# Substitutions in a minibinder against a YigZ family protein

The target, a YigZ family protein from Lactobacillaceae: MYLTISQNVFTQELIIKKSRFITHLARIHNEAEAQAFIAQIRKEHYRANHNVFAYVLGDNDEIQRMSDDGEPSGTAGVPILEVLKKNQVHDVVAVVTRYFGGIKLGAGGLIRAYAGAPADTLANVGLVERILQRELHFTIGYNLIDKVQYWLSEHQPSTPTINYTDQVELTIAVTDSEVAAVQNALTNLTQGQIKFTLGDEIFAERPYNE

The starting 65-residue minibinder: MVNELPYRVGDDNGEIKSSDGYFYRWYIKDDILYMSEAKKGDESSEEVILKIPKEDYKEFLELVR

The target site combined a strand (Gln64 to Ser67), a loop (Ser73 to Thr75) and a helical surface with nonpolar Val78, Pro79, Leu81, Ile111 and Ala115 among charged Glu82, Lys85, Lys86 and Arg112. The binder met it with loops, three strands and a helix.

All structures and binding effects here were predicted, not measured, and may be mistaken. Each candidate was compared with the parent sequence, the best design up to that point.

## Asn13→Asp and Glu15→Lys

The loop substitutions Asn13→Asp and Glu15→Lys were far superior by the score and were carried forward. Neither new residue made steady contact, and position 15 lost its backbone hydrogen bond to target Lys85. Binder Ser18 and Ile52 gained packing against target Met66 and Ala107, respectively, but the contacts did not readily explain so large a gain.

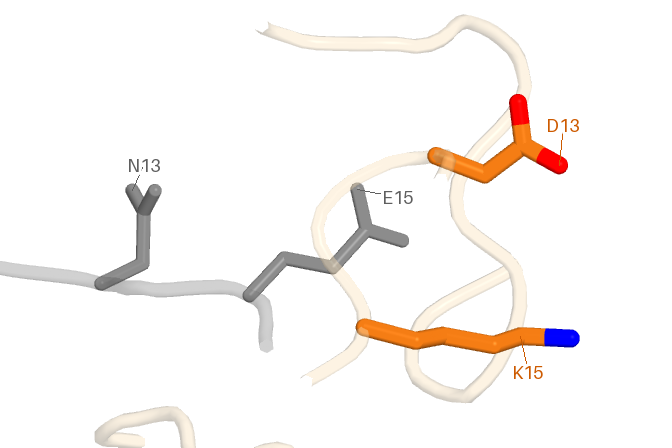
Asn13→Asp and Glu15→Lys, with old side chains gray and new ones orange; target residues, blue in other close-ups, were too distant to draw. Dashes in these pictures mark polar contacts in a single prediction; a bond that most other predictions lack is treated as absent in the text.

## Ile52→Leu and Glu59→Lys

Combining Ile52→Leu with Glu59→Lys gave a far inferior candidate. Strand position 52 exchanged target Ile111 for Gly108, while helix position 59 lost its salt bridge to target Arg112 and placed a positive charge beside it. Either poorer packing or repulsion could have contributed.

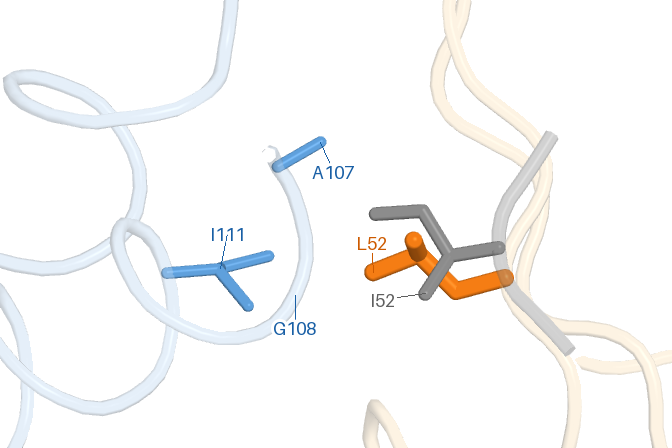
Ile52→Leu with target Ala107, Gly108 and Ile111.

## Asp11→Thr and Phe60→Trp

By the score, Asp11→Thr with Phe60→Trp was far inferior, and no reliable pose emerged. Loop residue Asp11 had only grazed the target, whereas the binder's helical Phe60 had rested against target Pro79, Ile111 and Ala115. Tryptophan may have been too bulky for that patch.

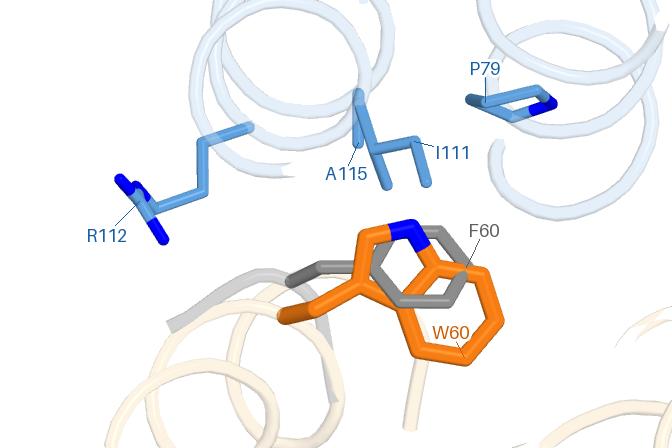
Phe60→Trp with target Pro79, Ile111, Arg112 and Ala115.

## Leu63→Tyr and Val64→Gly

The helix substitutions Leu63→Tyr and Val64→Gly proved far inferior, leaving the binder's placement uncertain. Leucine had contacted target Ala115, and valine target Glu82. Tyrosine might have crowded the interface, while glycine removes side-chain packing and tends to destabilize helices.

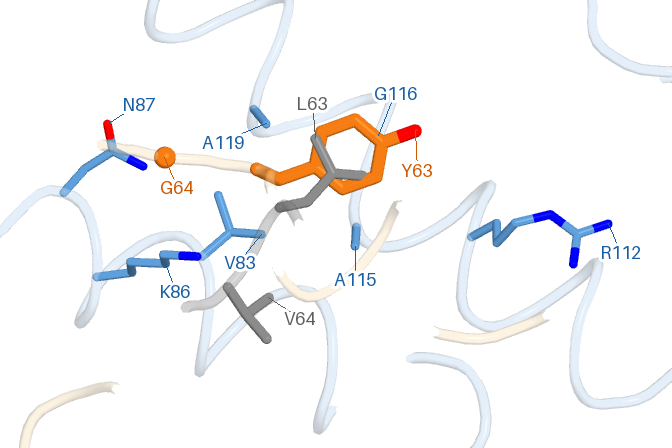
Leu63→Tyr and Val64→Gly near target Val83, Lys86, Ala115 and Ala119.

## Leu63→Ala and Arg65→Val

The candidate carrying Leu63→Ala and Arg65→Val was far inferior by the score. Alanine still reached target Ala115, though with less nonpolar surface to offer. The binder's terminal residue lost its backbone hydrogen bond to target Lys86, and the two effects could not be separated.

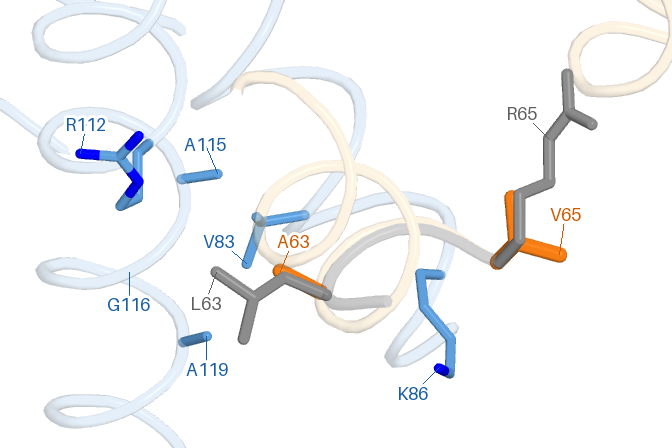
Binder Leu63→Ala and Arg65→Val near target Val83, Lys86 and Ala115.

## Lys17→Glu

Lys17→Glu scored about level with the parent sequence and was not kept. In this binder loop, a like-charge encounter with target Arg65 became a salt bridge, and a backbone hydrogen bond formed with target Met66. These attractive-looking contacts left the neutral result unexplained.

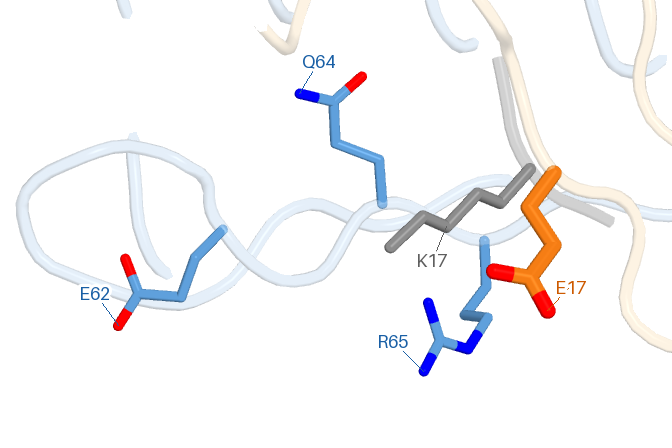
Lys17→Glu with target Glu62, Gln64 and Arg65.

## Lys17→Glu and Glu37→Arg

Pairing Lys17→Glu with Glu37→Arg was superior by the score, and both entered the parent sequence. Binder Glu17 formed a salt bridge with target Arg65 and paired its backbone with target Gln64 and Met66. On the binder's second strand, Arg37 hydrogen-bonded to target Ser73, which the shorter glutamate had scarcely reached. Since Glu17 alone was neutral, arginine appeared to supply the gain, at least alongside Glu17.

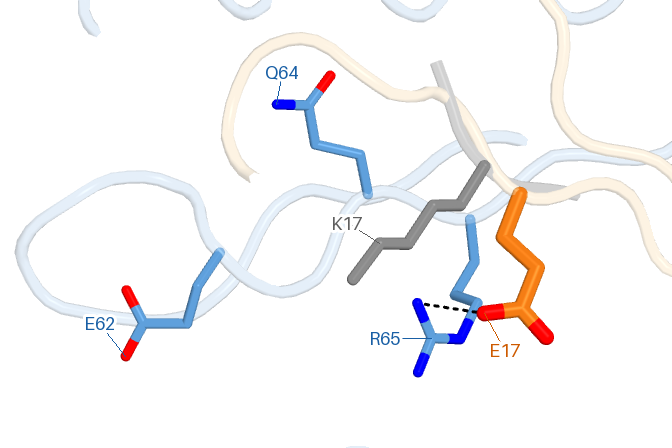
Lys17→Glu in the paired candidate, with target Glu62, Gln64 and Arg65.

## Ser18→Glu and Val64→Glu

Ser18→Glu with Val64→Glu was far inferior and yielded no dependable pose. The loop serine had lain against target Met66, and the helical valine against target Glu82 and Val83. Glutamate may have been too large at the first position and repelled by Glu82 at the second.

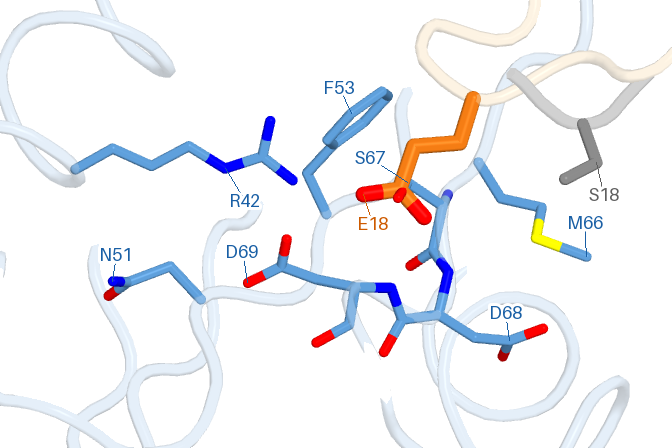
Ser18→Glu laid onto the parent's pose, near target Phe53, Met66, Ser67 and Asp68.

## Tyr24→Thr and Leu63→Gln

With Tyr24→Thr and Leu63→Gln, the binder was far inferior by the score and could not be placed confidently. Its first-strand tyrosine had covered target Met66, Ser73, Gly74 and Val78, a span probably beyond threonine. Glutamine also made the residue that had faced target Ala115 polar.

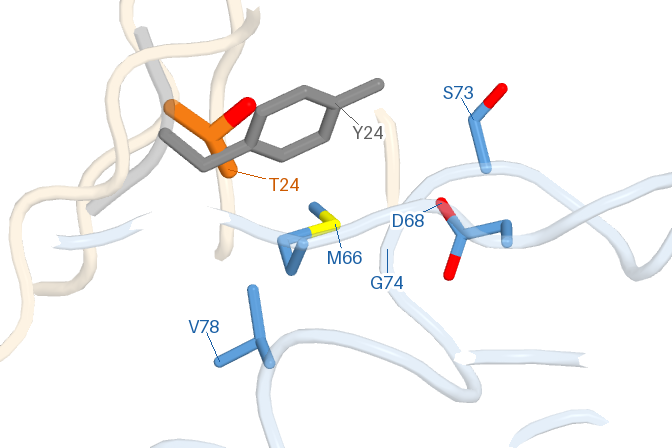
Tyr24→Thr laid onto the parent's pose, with target Met66, Ser73, Gly74 and Val78.

## Asp13→Thr

Asp13→Thr left the score essentially unchanged, so aspartate stayed. It had only brushed target Asp61, Glu62, Gln64 and Lys85, and threonine made no lasting contact. A negative charge at this loop position therefore seemed dispensable.

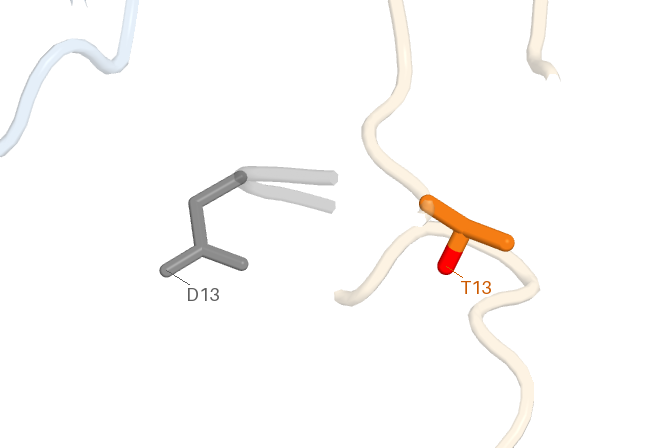
Asp13→Thr, with the parent laid onto the new pose and no target residue near enough to draw.

## Asp13→Asn and Arg37→Glu

The reversions Asp13→Asn and Arg37→Glu were inferior by the score. Position 13 lost its glancing contacts, position 37 its hydrogen bond to target Ser73, and binder Glu17 its backbone pairing with the target strand. Given the tolerance for threonine at 13, losing arginine was the likelier cause.

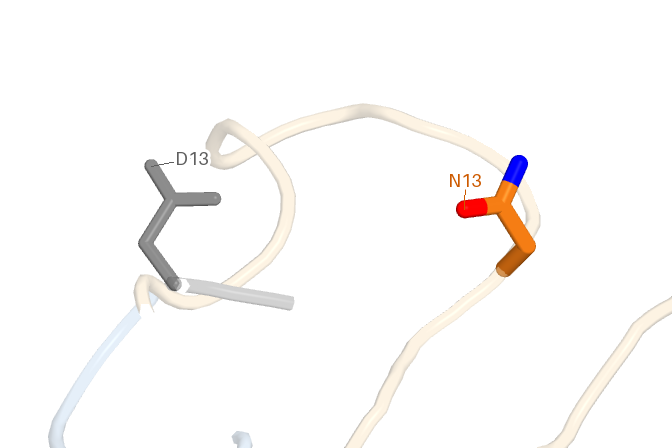
Asp13→Asn, with the parent laid onto the new pose and no target residue within drawing range.

## Glu17→Val and Val64→Asp

Glu17→Val together with Val64→Asp was far inferior. Binder Val17 preserved the backbone pairing but gave up the salt bridge to target Arg65. Binder Asp64 touched target Lys86 instead of Glu82 and Val83, perhaps because the acids repelled each other. New packing elsewhere along the binder helix evidently did not compensate.

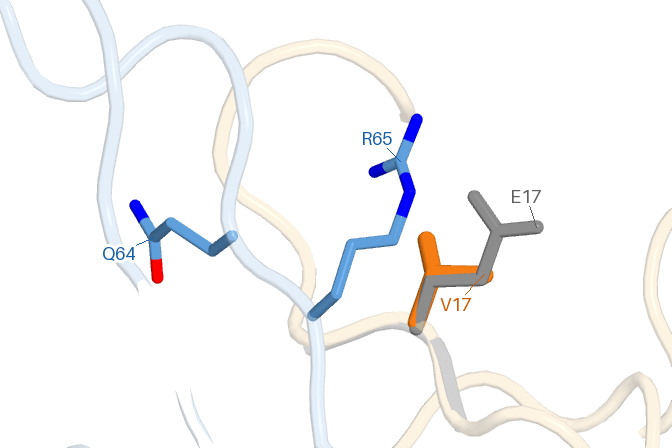
Glu17→Val with target Gln64 and Arg65.

## Leu50→Met and Asp56→Ser

Leu50→Met plus Asp56→Ser produced an inferior candidate. On the third strand, methionine kept target Thr75 but exchanged Gly74 for Ala107. In the helix, serine lost the aspartate's salt bridge and backbone hydrogen bond to target Arg112, plausibly part of the cost.

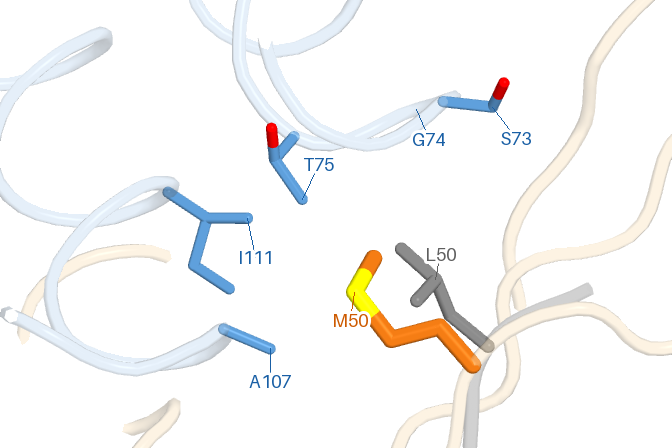
Leu50→Met with target Gly74, Thr75 and Ala107.

## Glu17→Arg and Phe60→Leu

By the score, Glu17→Arg with Phe60→Leu was far inferior, and its pose was unresolved. Arginine replaced the salt-bridge partner of target Arg65 with a like charge. Lysine had allowed a pose there earlier, so removing the aromatic ring from target Pro79, Ile111 and Ala115 may also have mattered.

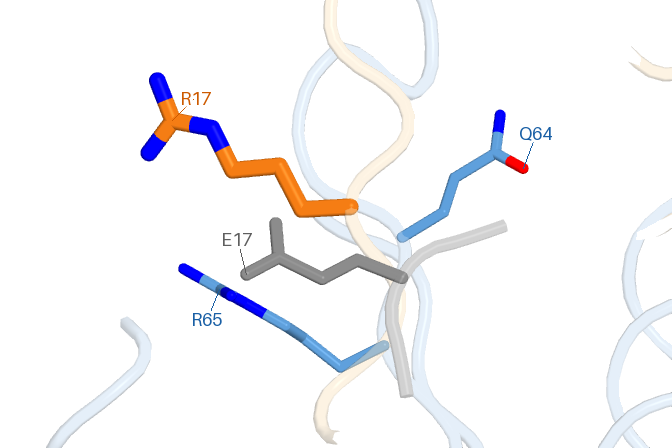
Glu17→Arg with target Gln64 and Arg65.

## Ser18→Gly

Ser18→Gly was superior by the score and joined the parent sequence. Its contact with target Met66 dwindled, while binder Lys15 gained packing against target Gln64. Glycine permits backbone angles that other residues disfavor, which may have helped the loop settle along the target strand.

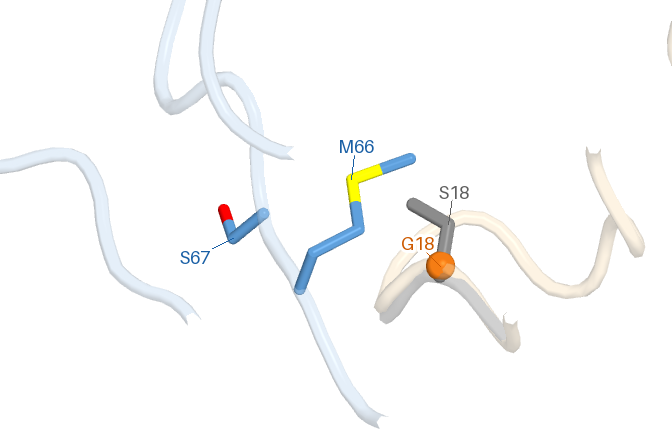
Ser18→Gly with target Met66 and Ser67.

## Glu59→Asp and Phe60→Met

Making Glu59→Asp and Phe60→Met in the helix gave a far inferior score. The shorter acid lost the salt bridge to target Arg112. Methionine kept target Ile111 and reached Arg112 but left Pro79 and Ala115. Preserving charge and nonpolar character was apparently insufficient without matching length and shape.

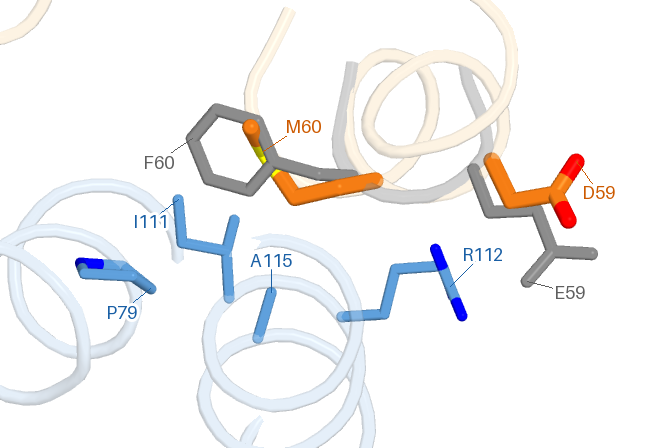
Glu59→Asp and Phe60→Met with target Pro79, Ile111, Arg112 and Ala115.

## Tyr7→Trp and Tyr24→Leu

The candidate with Tyr7→Trp and Tyr24→Leu was far inferior, and its pose shifted. Loop position 7, previously without steady contact, only skimmed target Gln64 and Lys85. Leucine retained target Met66 and Val78 but lost Gly74. Binder residues 15 to 17 also shed contacts, suggesting a wider disturbance.

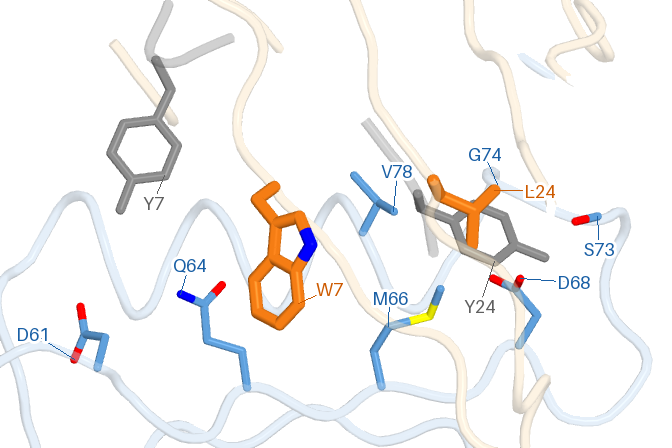
Tyr7→Trp and Tyr24→Leu with target Gln64, Met66, Gly74 and Val78.

## Ile16→Ser and Asp56→Thr

Ile16→Ser with Asp56→Thr was far inferior by the score. Small, polar serine lost the loop's packing against target Val78 and Leu81, a likely penalty. Threonine rested on target Gly108 instead of hydrogen-bonding to Arg112, and the binder's terminus lost its bond to target Lys86.

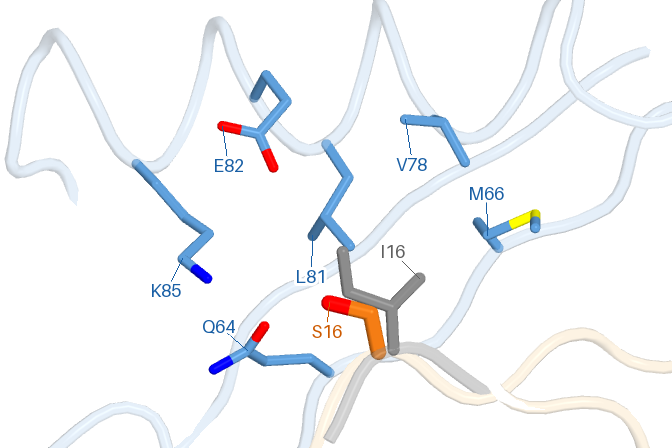
Ile16→Ser with target Gln64, Val78, Leu81 and Lys85.

## What this target wants from a binder

The best design overall was the Ser18→Gly candidate: MVNELPYRVGDDDGKIEGSDGYFYRWYIKDDILYMSRAKKGDESSEEVILKIPKEDYKEFLELVR

It carried Asn13→Asp, Glu15→Lys, Lys17→Glu, Ser18→Gly and Glu37→Arg. It was far superior to the start by the score, with a confidently predicted interface.

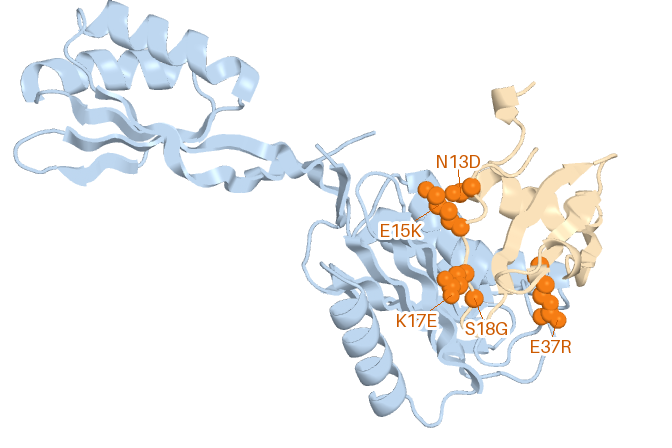
The final complex, with the target pale blue, the binder pale orange and side chains differing from the start as orange spheres.

The predictions favored keeping the binder's nonpolar contacts: Ile16 on target Val78 and Leu81, aromatic Tyr24 across target Met66, Gly74 and Val78, and Phe60 on target Pro79, Ile111 and Ala115, supported by aliphatic binder residues at 50, 52, 63 and 64. These positions changed only in paired substitutions, so their individual importance remained an inference.

Around that core, the predictions favored binder Arg37 reaching target Ser73, together with Glu17 beside target Arg65, glycine at binder position 18, and binder Asp56 and Glu59 facing target Arg112. Binder Asp13 ultimately bonded to target Gln64 and Lys85, although threonine had served about as well earlier.

The predictions disfavored candidates that resized the binder's interface aromatics, made its nonpolar contacts polar, put an acid at binder position 64, or shortened or reversed the charged partners of target Arg112.